Mutating a nanobody against an Aeromonas MerR family regulator

The target was a MerR family transcriptional regulator from Aeromonas, possibly a single domain of it: MYIGEFARLAGSTPKAVRLYEQLGLLPEPRRRGKYRVYRAEDLEWVGFIREAQRLGCKLGELVPLLAGVTSLDHFPWQKVEQLIADKLAQIEAEVARLQRQHQGLSQCATLLAQHPCRYGAPARQSPDAQDHPAAADRGQKVA

The starting nanobody, numbered sequentially rather than by an antibody scheme, was: QVQLQESGGGLVQPGGSLRLSCAASGTNIDQYRVGWYRQAPGKERELVASIDSDGKIAYAESVEGRFTISRDNVKNTLYLQMNSLKPEDTAMYYCRDFFLGSWGQGTQVTVSS

Predicted complex (target, then binder):
Amino acid sequence: MYIGEFARLAGSTPKAVRLYEQLGLLPEPRRRGKYRVYRAEDLEWVGFIREAQRLGCKLGELVPLLAGVTSLDHFPWQKVEQLIADKLAQIEAEVARLQRQHQGLSQCATLLAQHPCRYGAPARQSPDAQDHPAAADRGQKVA
Amino acid sequence: QVQLQESGGGLVQPGGSLRLSCAASGTNIDQYRVGWYRQAPGKERELVASIDSDGKIAYAESVEGRFTISRDNVKNTLYLQMNSLKPEDTAMYYCRDFFLGSWGQGTQVTVSS
């Protein structure tokens, strides 16, 4: 198939496919006259690259790892396993950070729902509101 | 262990319909882009249709308007509805993800009068 249909079926663009070839992430395509001809097996390599990027791998990480790999005999299994482990650790840290953020906002929402001046009473700082840094009151506040 | 199992092939007359199924285990069917491939005797394997994790679909020009790819995330299954079948659609059909998926045994579709 030619580059237009190939890129579309891979969920990519002709520009991205040419970039992957230039970077050595795809094998050199066969030619029919002046046109590049792609196989269905080449879709898997484009799919793999795109899925790795969707999972958080950057081209700058993939090129040193995979450029010039032509067979499974030379596939860098240990380095790929290390990259995956590093990405999982990054994701786990971000999940923990987001969970702390969610908990903090949930506590803030609970405190605001219980605040006596929520419905138009004159605002004053209560001892409970002063104990919580997010409320840290408003005056200047706060979003 | 990721496994994709094809089923639903058979013999059908021209103009007929078949529905192929691909049951996933060890992964969710919406985790990666997944597709249906086919290989006729003496031909190279070709992608027929694919669907990504967000539901974005692509079809080969040879089947567009006749075939419909879909998935059921509850049943963890990919489908290919094949309508208006032609003798040229005769092939072994495979489902496979686009991320280190391996080829299964496939399911045979035969369209003949």

Every structure and every effect on binding described here was computed, not measured.

The first mutant was S53L, at a CDR2 serine that only grazed the target's R54. Predicted binding was reduced. The mutant could not be placed reliably on the target, so its contacts were unknown, though leucine has no polar group to offer an arginine.

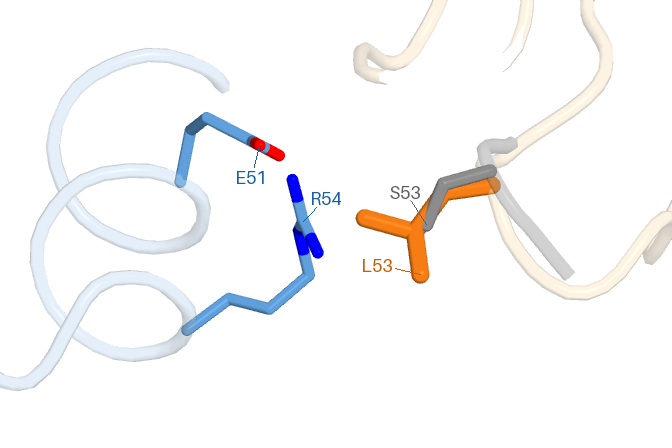
S53L overlaid on the earlier pose near target E51 and R54, with the old side chain gray, the new one orange and target residues blue. In every panel, a dashed line is a polar contact in that particular model; the description keeps to bonds found in a majority of the models.

F98L+F99R changed CDR3, where F98 lay against target G47 and made a backbone hydrogen bond with F48, and F99 packed on target F48, E51 and L55. The mutant came out behind in the prediction and had no dependable pose. Arginine may have suited this largely nonpolar patch poorly, but the mutations were not separated.

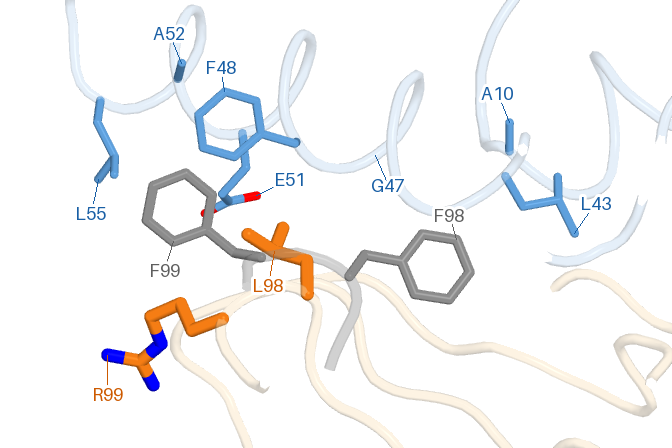
F98L+F99R overlaid on the earlier pose, near target G47, F48, E51 and L55.

S53E returned to the serine at the edge of target R54. Predicted binding was essentially unchanged, and the starting design remained the reference. Glutamate could in principle pair with arginine, but the pose was too uncertain to show a salt bridge.

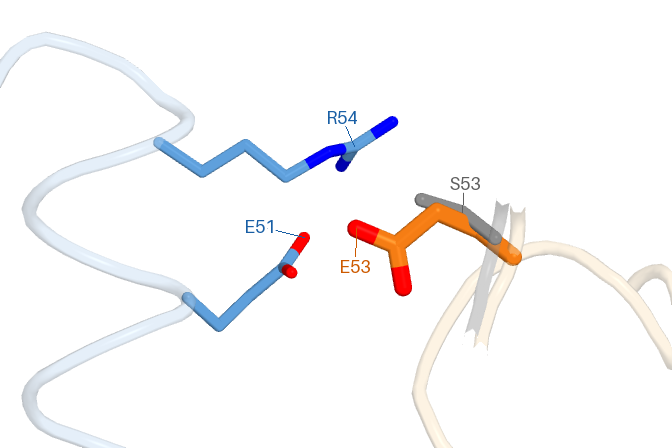
S53E beside target E51 and R54.

In Q31W+F99N+L100I, the original Q31 of CDR1 hydrogen-bonded through its backbone to target R54, F99 covered target F48, E51 and L55, and L100 also leaned on F48. The prediction put this mutant behind, without settling on a pose. A small polar asparagine might have left F48 poorly covered, although either of the other mutations could have contributed.

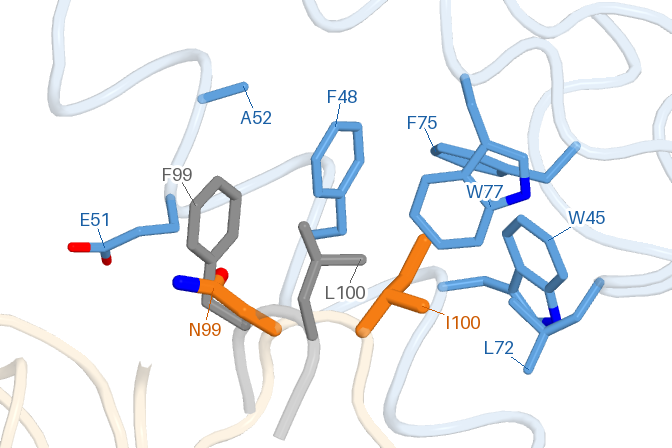
F99N and L100I, with target W45, F48, E51 and L72.

R33M+L100Y replaced a CDR1 arginine that brushed target L9, A10, G11 and E51, along with the leucine on target F48. Predicted binding fell. With no trustworthy pose, losing the arginine's charge could not be distinguished from adding tyrosine's ring and hydroxyl.

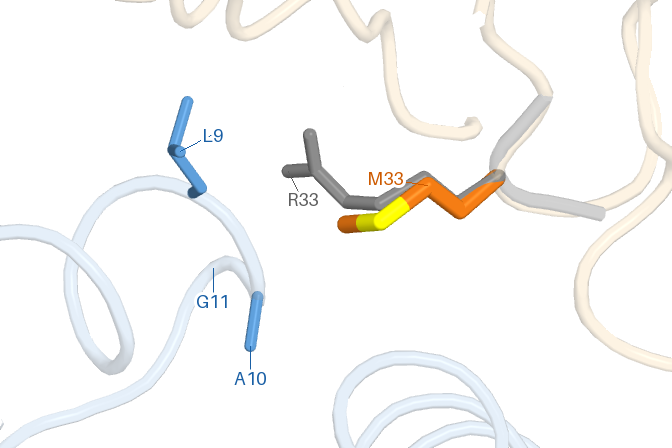
R33M overlaid on the earlier pose, beside target L9, A10 and G11.

L100F altered only the leucine resting on target F48. Predicted binding improved, and this mutant became the reference. The new ring made only slight contact with target E44, and the binder's Q31 lost its hydrogen bond to R54, so the modelled contacts did not explain the gain.

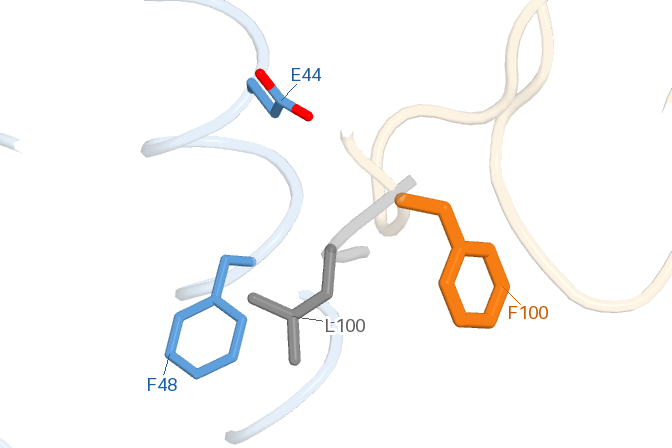
L100F with target E44 and F48.

F98K+G101H changed F98, which now packed on target A10 and G47, and its CDR3 neighbor G101, which had no stable contact. Predicted binding was sharply reduced, and no reliable pose emerged. Burying a lysine's charge against small nonpolar residues could have been costly, as could losing the glycine's backbone flexibility.

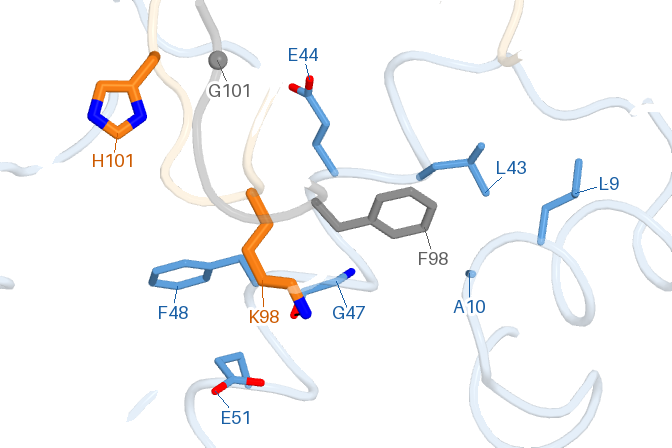
F98K+G101H near target A10, E44, G47 and F48.

R33V+Y59F involved R33, by now resting on target A10, and Y59 of CDR2, whose backbone hydrogen-bonded to target R8. This mutant came out far behind in the prediction, with its placement uncertain. Phenylalanine can make the same backbone bond as tyrosine, so shortening R33 was a plausible cause, though an unproven one.

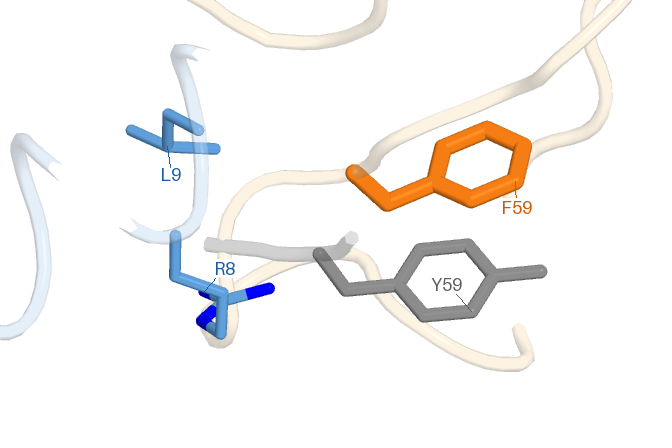
Y59F beside target R8 and L9.

Y32F+Y59T+F98L combined mutations in CDR1, CDR2 and CDR3. Y32 had packed on target E51, Y59 had bonded to target R8, and F98 had sat on target A10 and G47. The mutant came out ahead in the prediction and was carried forward as the reference. F32 kept the E51 packing, suggesting that the hydroxyl was dispensable, and T59 kept the backbone bond, which needs no aromatic ring. L98 lightly touched target L9, L43, E44, G47 and F48, while the binder's framework E61 gained packing on target E5. No single mutation could be credited, but L98 was evidently tolerated in this setting.

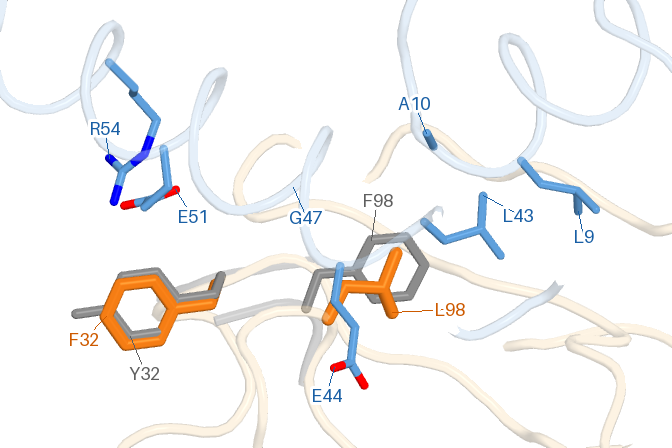
Y32F and F98L, with target L9, L43, G47 and E51.

L98H replaced that leucine, loosely held among target L9, L43, E44, G47 and F48. Predicted binding was reduced. Histidine kept these light contacts except the one with L9. Elsewhere, the binder's R33 left target A10, A58 left target R8, and E61 lost its backbone hydrogen bond to target E5. A polar ring in this mostly nonpolar spot may have shifted how the whole binder sat.

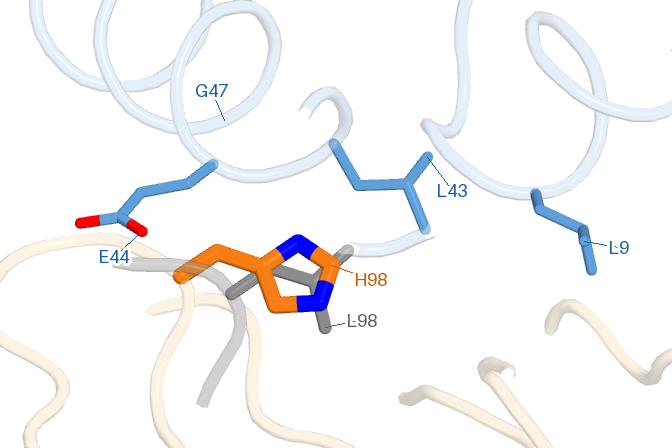
L98H with target L9, L43, E44 and G47.

Next came Q31L+F100L. In the current reference, Q31 again had its backbone bond to target R54, and F100 was packed against target E44, W45, F48 and L72. The prediction placed the mutant behind. L31 preserved the bond, but L100 traded those partners for target W77, and the binder's R33 came off target A10. Leucine probably filled this aromatic-lined site less well than phenylalanine, consistent with the earlier L100F result.

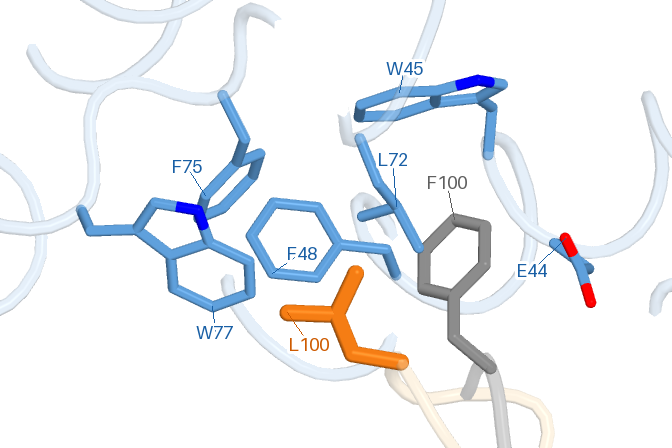
F100L with target E44, W45, F48, L72 and W77.

S53H+F99M changed the serine grazing target R54 and the phenylalanine on target F48 and E51. Predicted binding was improved, making this the new reference. H53 now packed on R54, and M99 retained both of the phenylalanine's partners. An imidazole can lie against an arginine that serine hardly reaches, and flexible methionine can mold itself to an aromatic ring. Either could have supplied the gain.

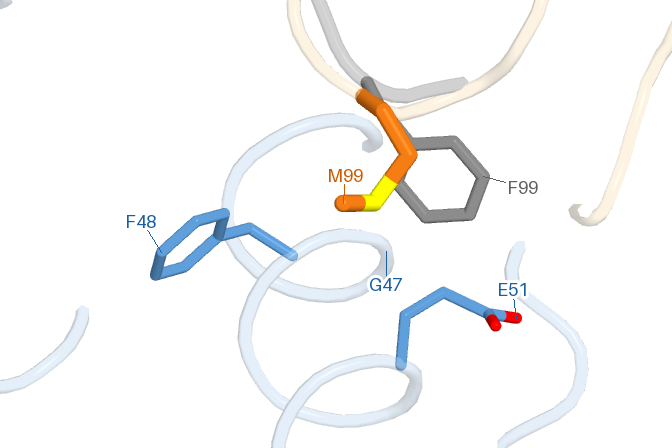
F99M with target G47, F48 and E51.

D52G+K56T removed charges from CDR2 positions that had no lasting contact with the target. The prediction was about level with the reference, which was kept. Neither new residue engaged the target. The binder's H53 gained a hydrogen bond to target R54 and E61 a salt bridge with target R8, but these brought no clear benefit.

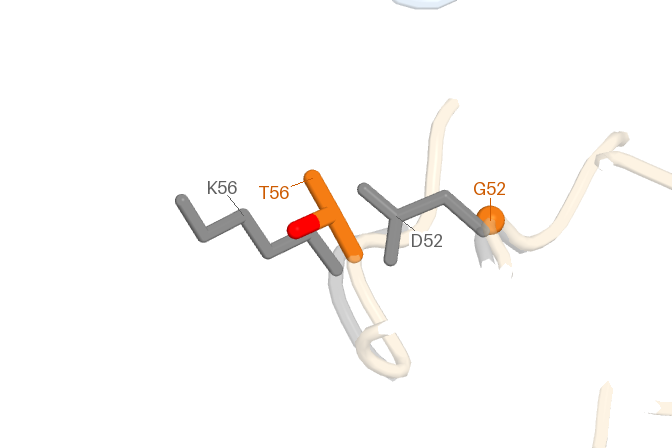
D52G+K56T, with no target residue near enough to draw.

In Q31L+H53D+F100L, both Q31 and H53 had been in contact with target R54. F100 had packed on target E44, W45, F48 and L72, and its backbone now also hydrogen-bonded to E44. Predicted binding was greatly reduced. L31 kept its backbone bond, and D53 packed on R54 and formed a salt bridge with it. L100, however, held only E44 and F48, without the hydrogen bond, and the binder's R33 lost target A10. An exposed salt bridge apparently could not make up for the lost packing, and the aspartate's own effect remained unknown.

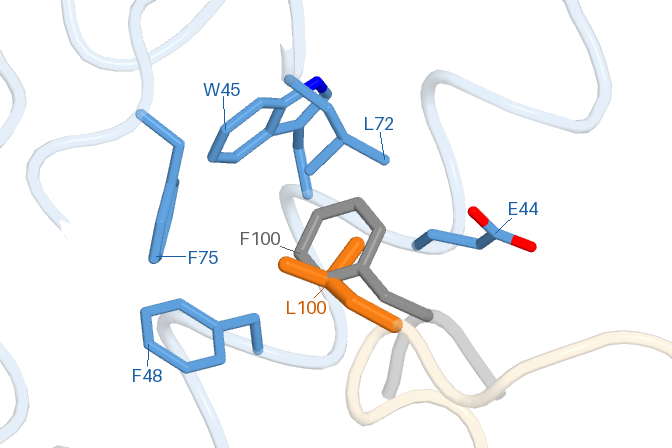
F100L with target E44, W45, F48 and L72.

A58Q+F100V altered a CDR2 alanine tucked against target R8 and L9, together with the phenylalanine in the E44, W45, F48 and L72 site. It finished far behind in the prediction. V100 made no stable contact, presumably being too short. Q58 kept only L9, and the binder's S50 lost its hydrogen bond to the L9 backbone, although H53 gained one to target R54. Crowding at 58 may have added to the loss at 100.

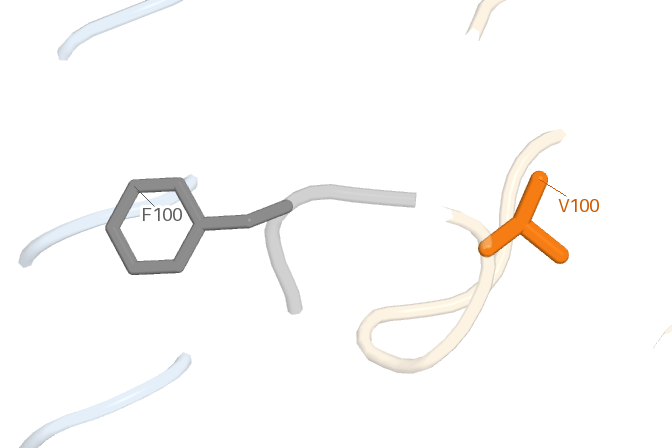
F100V, with the earlier binder overlaid on the new pose and no target residue near enough to draw.

M99F+F100L restored the starting residues where M99 lay on target F48 and E51 and F100 lay on target E44, W45, F48 and L72. Predicted binding dropped. F99 matched the methionine's contacts and the binder's L98 gained a backbone hydrogen bond with F48, but L100 packed only on target F48 and F75. Position 100 again seemed the likelier cause.

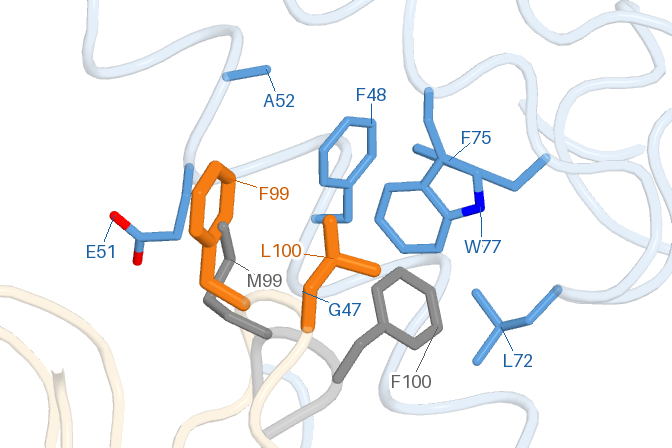
M99F+F100L with target F48, E51, L72 and F75.

S50F replaced the CDR2 serine that hydrogen-bonded to the backbone of target L9. A large reduction in predicted binding followed. F50 packed on L9 but could not make that bond. In CDR1, Q31 lost its bond to target R54, F32 left target E51, and R33 exchanged packing on target A10 for a hydrogen bond to its backbone. The binder's M99 picked up target G47. The bulky ring probably pushed CDR1 out of its place on the target.

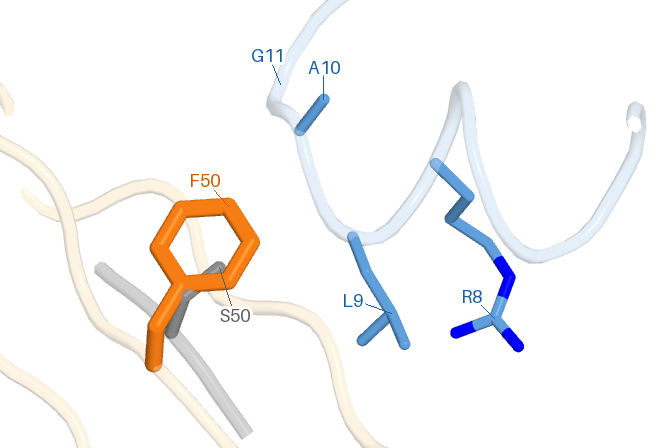
S50F with target R8, L9, A10 and G11.

D30S+D52G removed aspartates from CDR1 and CDR2, neither in steady contact with the target. Predicted binding was much the same, so the reference stood. The new residues also stayed clear of the target, and the only gain was packing of the binder's R96 on target E44. These charges seemed to matter little.

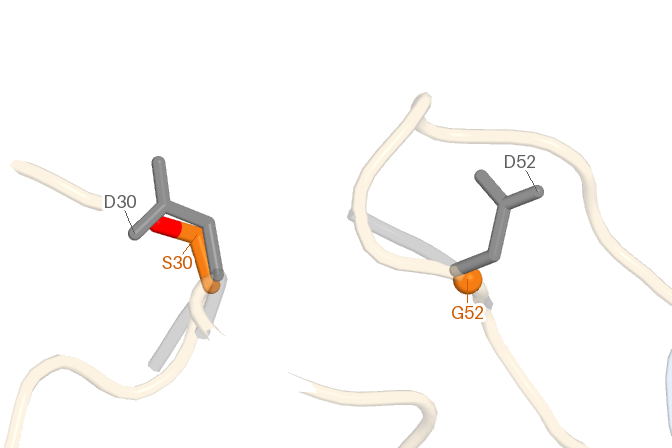
D30S+D52G, with no target residue near enough to draw.

The best design was the reference established by S53H+F99M, carrying Y32F+S53H+Y59T+F98L+F99M+L100F in all. It came out far ahead of the starting nanobody in the prediction, with moderate confidence in the modelled interface.

Its sequence was: QVQLQESGGGLVQPGGSLRLSCAASGTNIDQFRVGWYRQAPGKERELVASIDHDGKIATAESVEGRFTISRDNVKNTLYLQMNSLKPEDTAMYYCRDLMFGSWGQGTQVTVSS

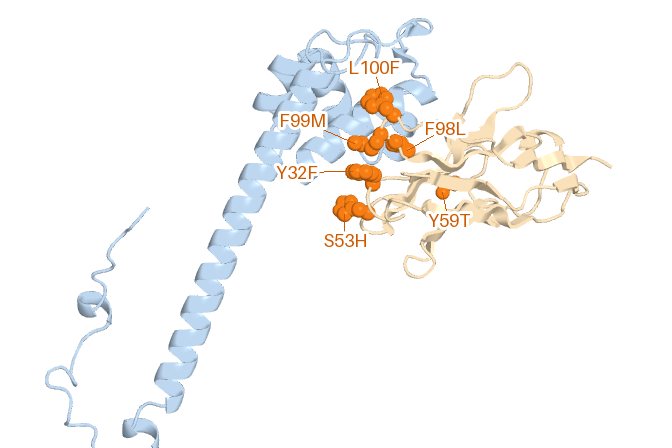
The final complex, with the target pale blue, the binder pale orange and the side chains that differ from the start as orange spheres.

Overall, the predictions favored nonpolar CDR3 side chains against the target helix that runs through E44, F48 and E51. Binder position 100 did best with phenylalanine, reaching target E44, W45, F48 and L72. Methionine or phenylalanine at 99 covered target F48 and E51, leucine outperformed histidine at 98, and R96 supplied a salt bridge to target E44.

Around target R8, L9 and A10, the predictions favored a close fit: a small hydrogen-bonding serine at binder position 50, alanine at 58, and packing from L47, A60 and R33. The binder's Q31, T59 and E61 bonded through their backbones to target R54, R8 and E5 respectively, and positions 31 and 59 kept those bonds with different side chains. An aromatic ring at 32 lay on target E51, and histidine at 53 on target R54.

The predictions argued against bulk at binder position 50 and smaller aliphatic residues at 100. Less certainly, since most were tested in combination, they disfavored replacing R33 or putting charged or polar residues at 98 and 99. Mutants with an acid at 53 beside target R54, or with charges removed at 30, 52 and 56, showed no predicted gain.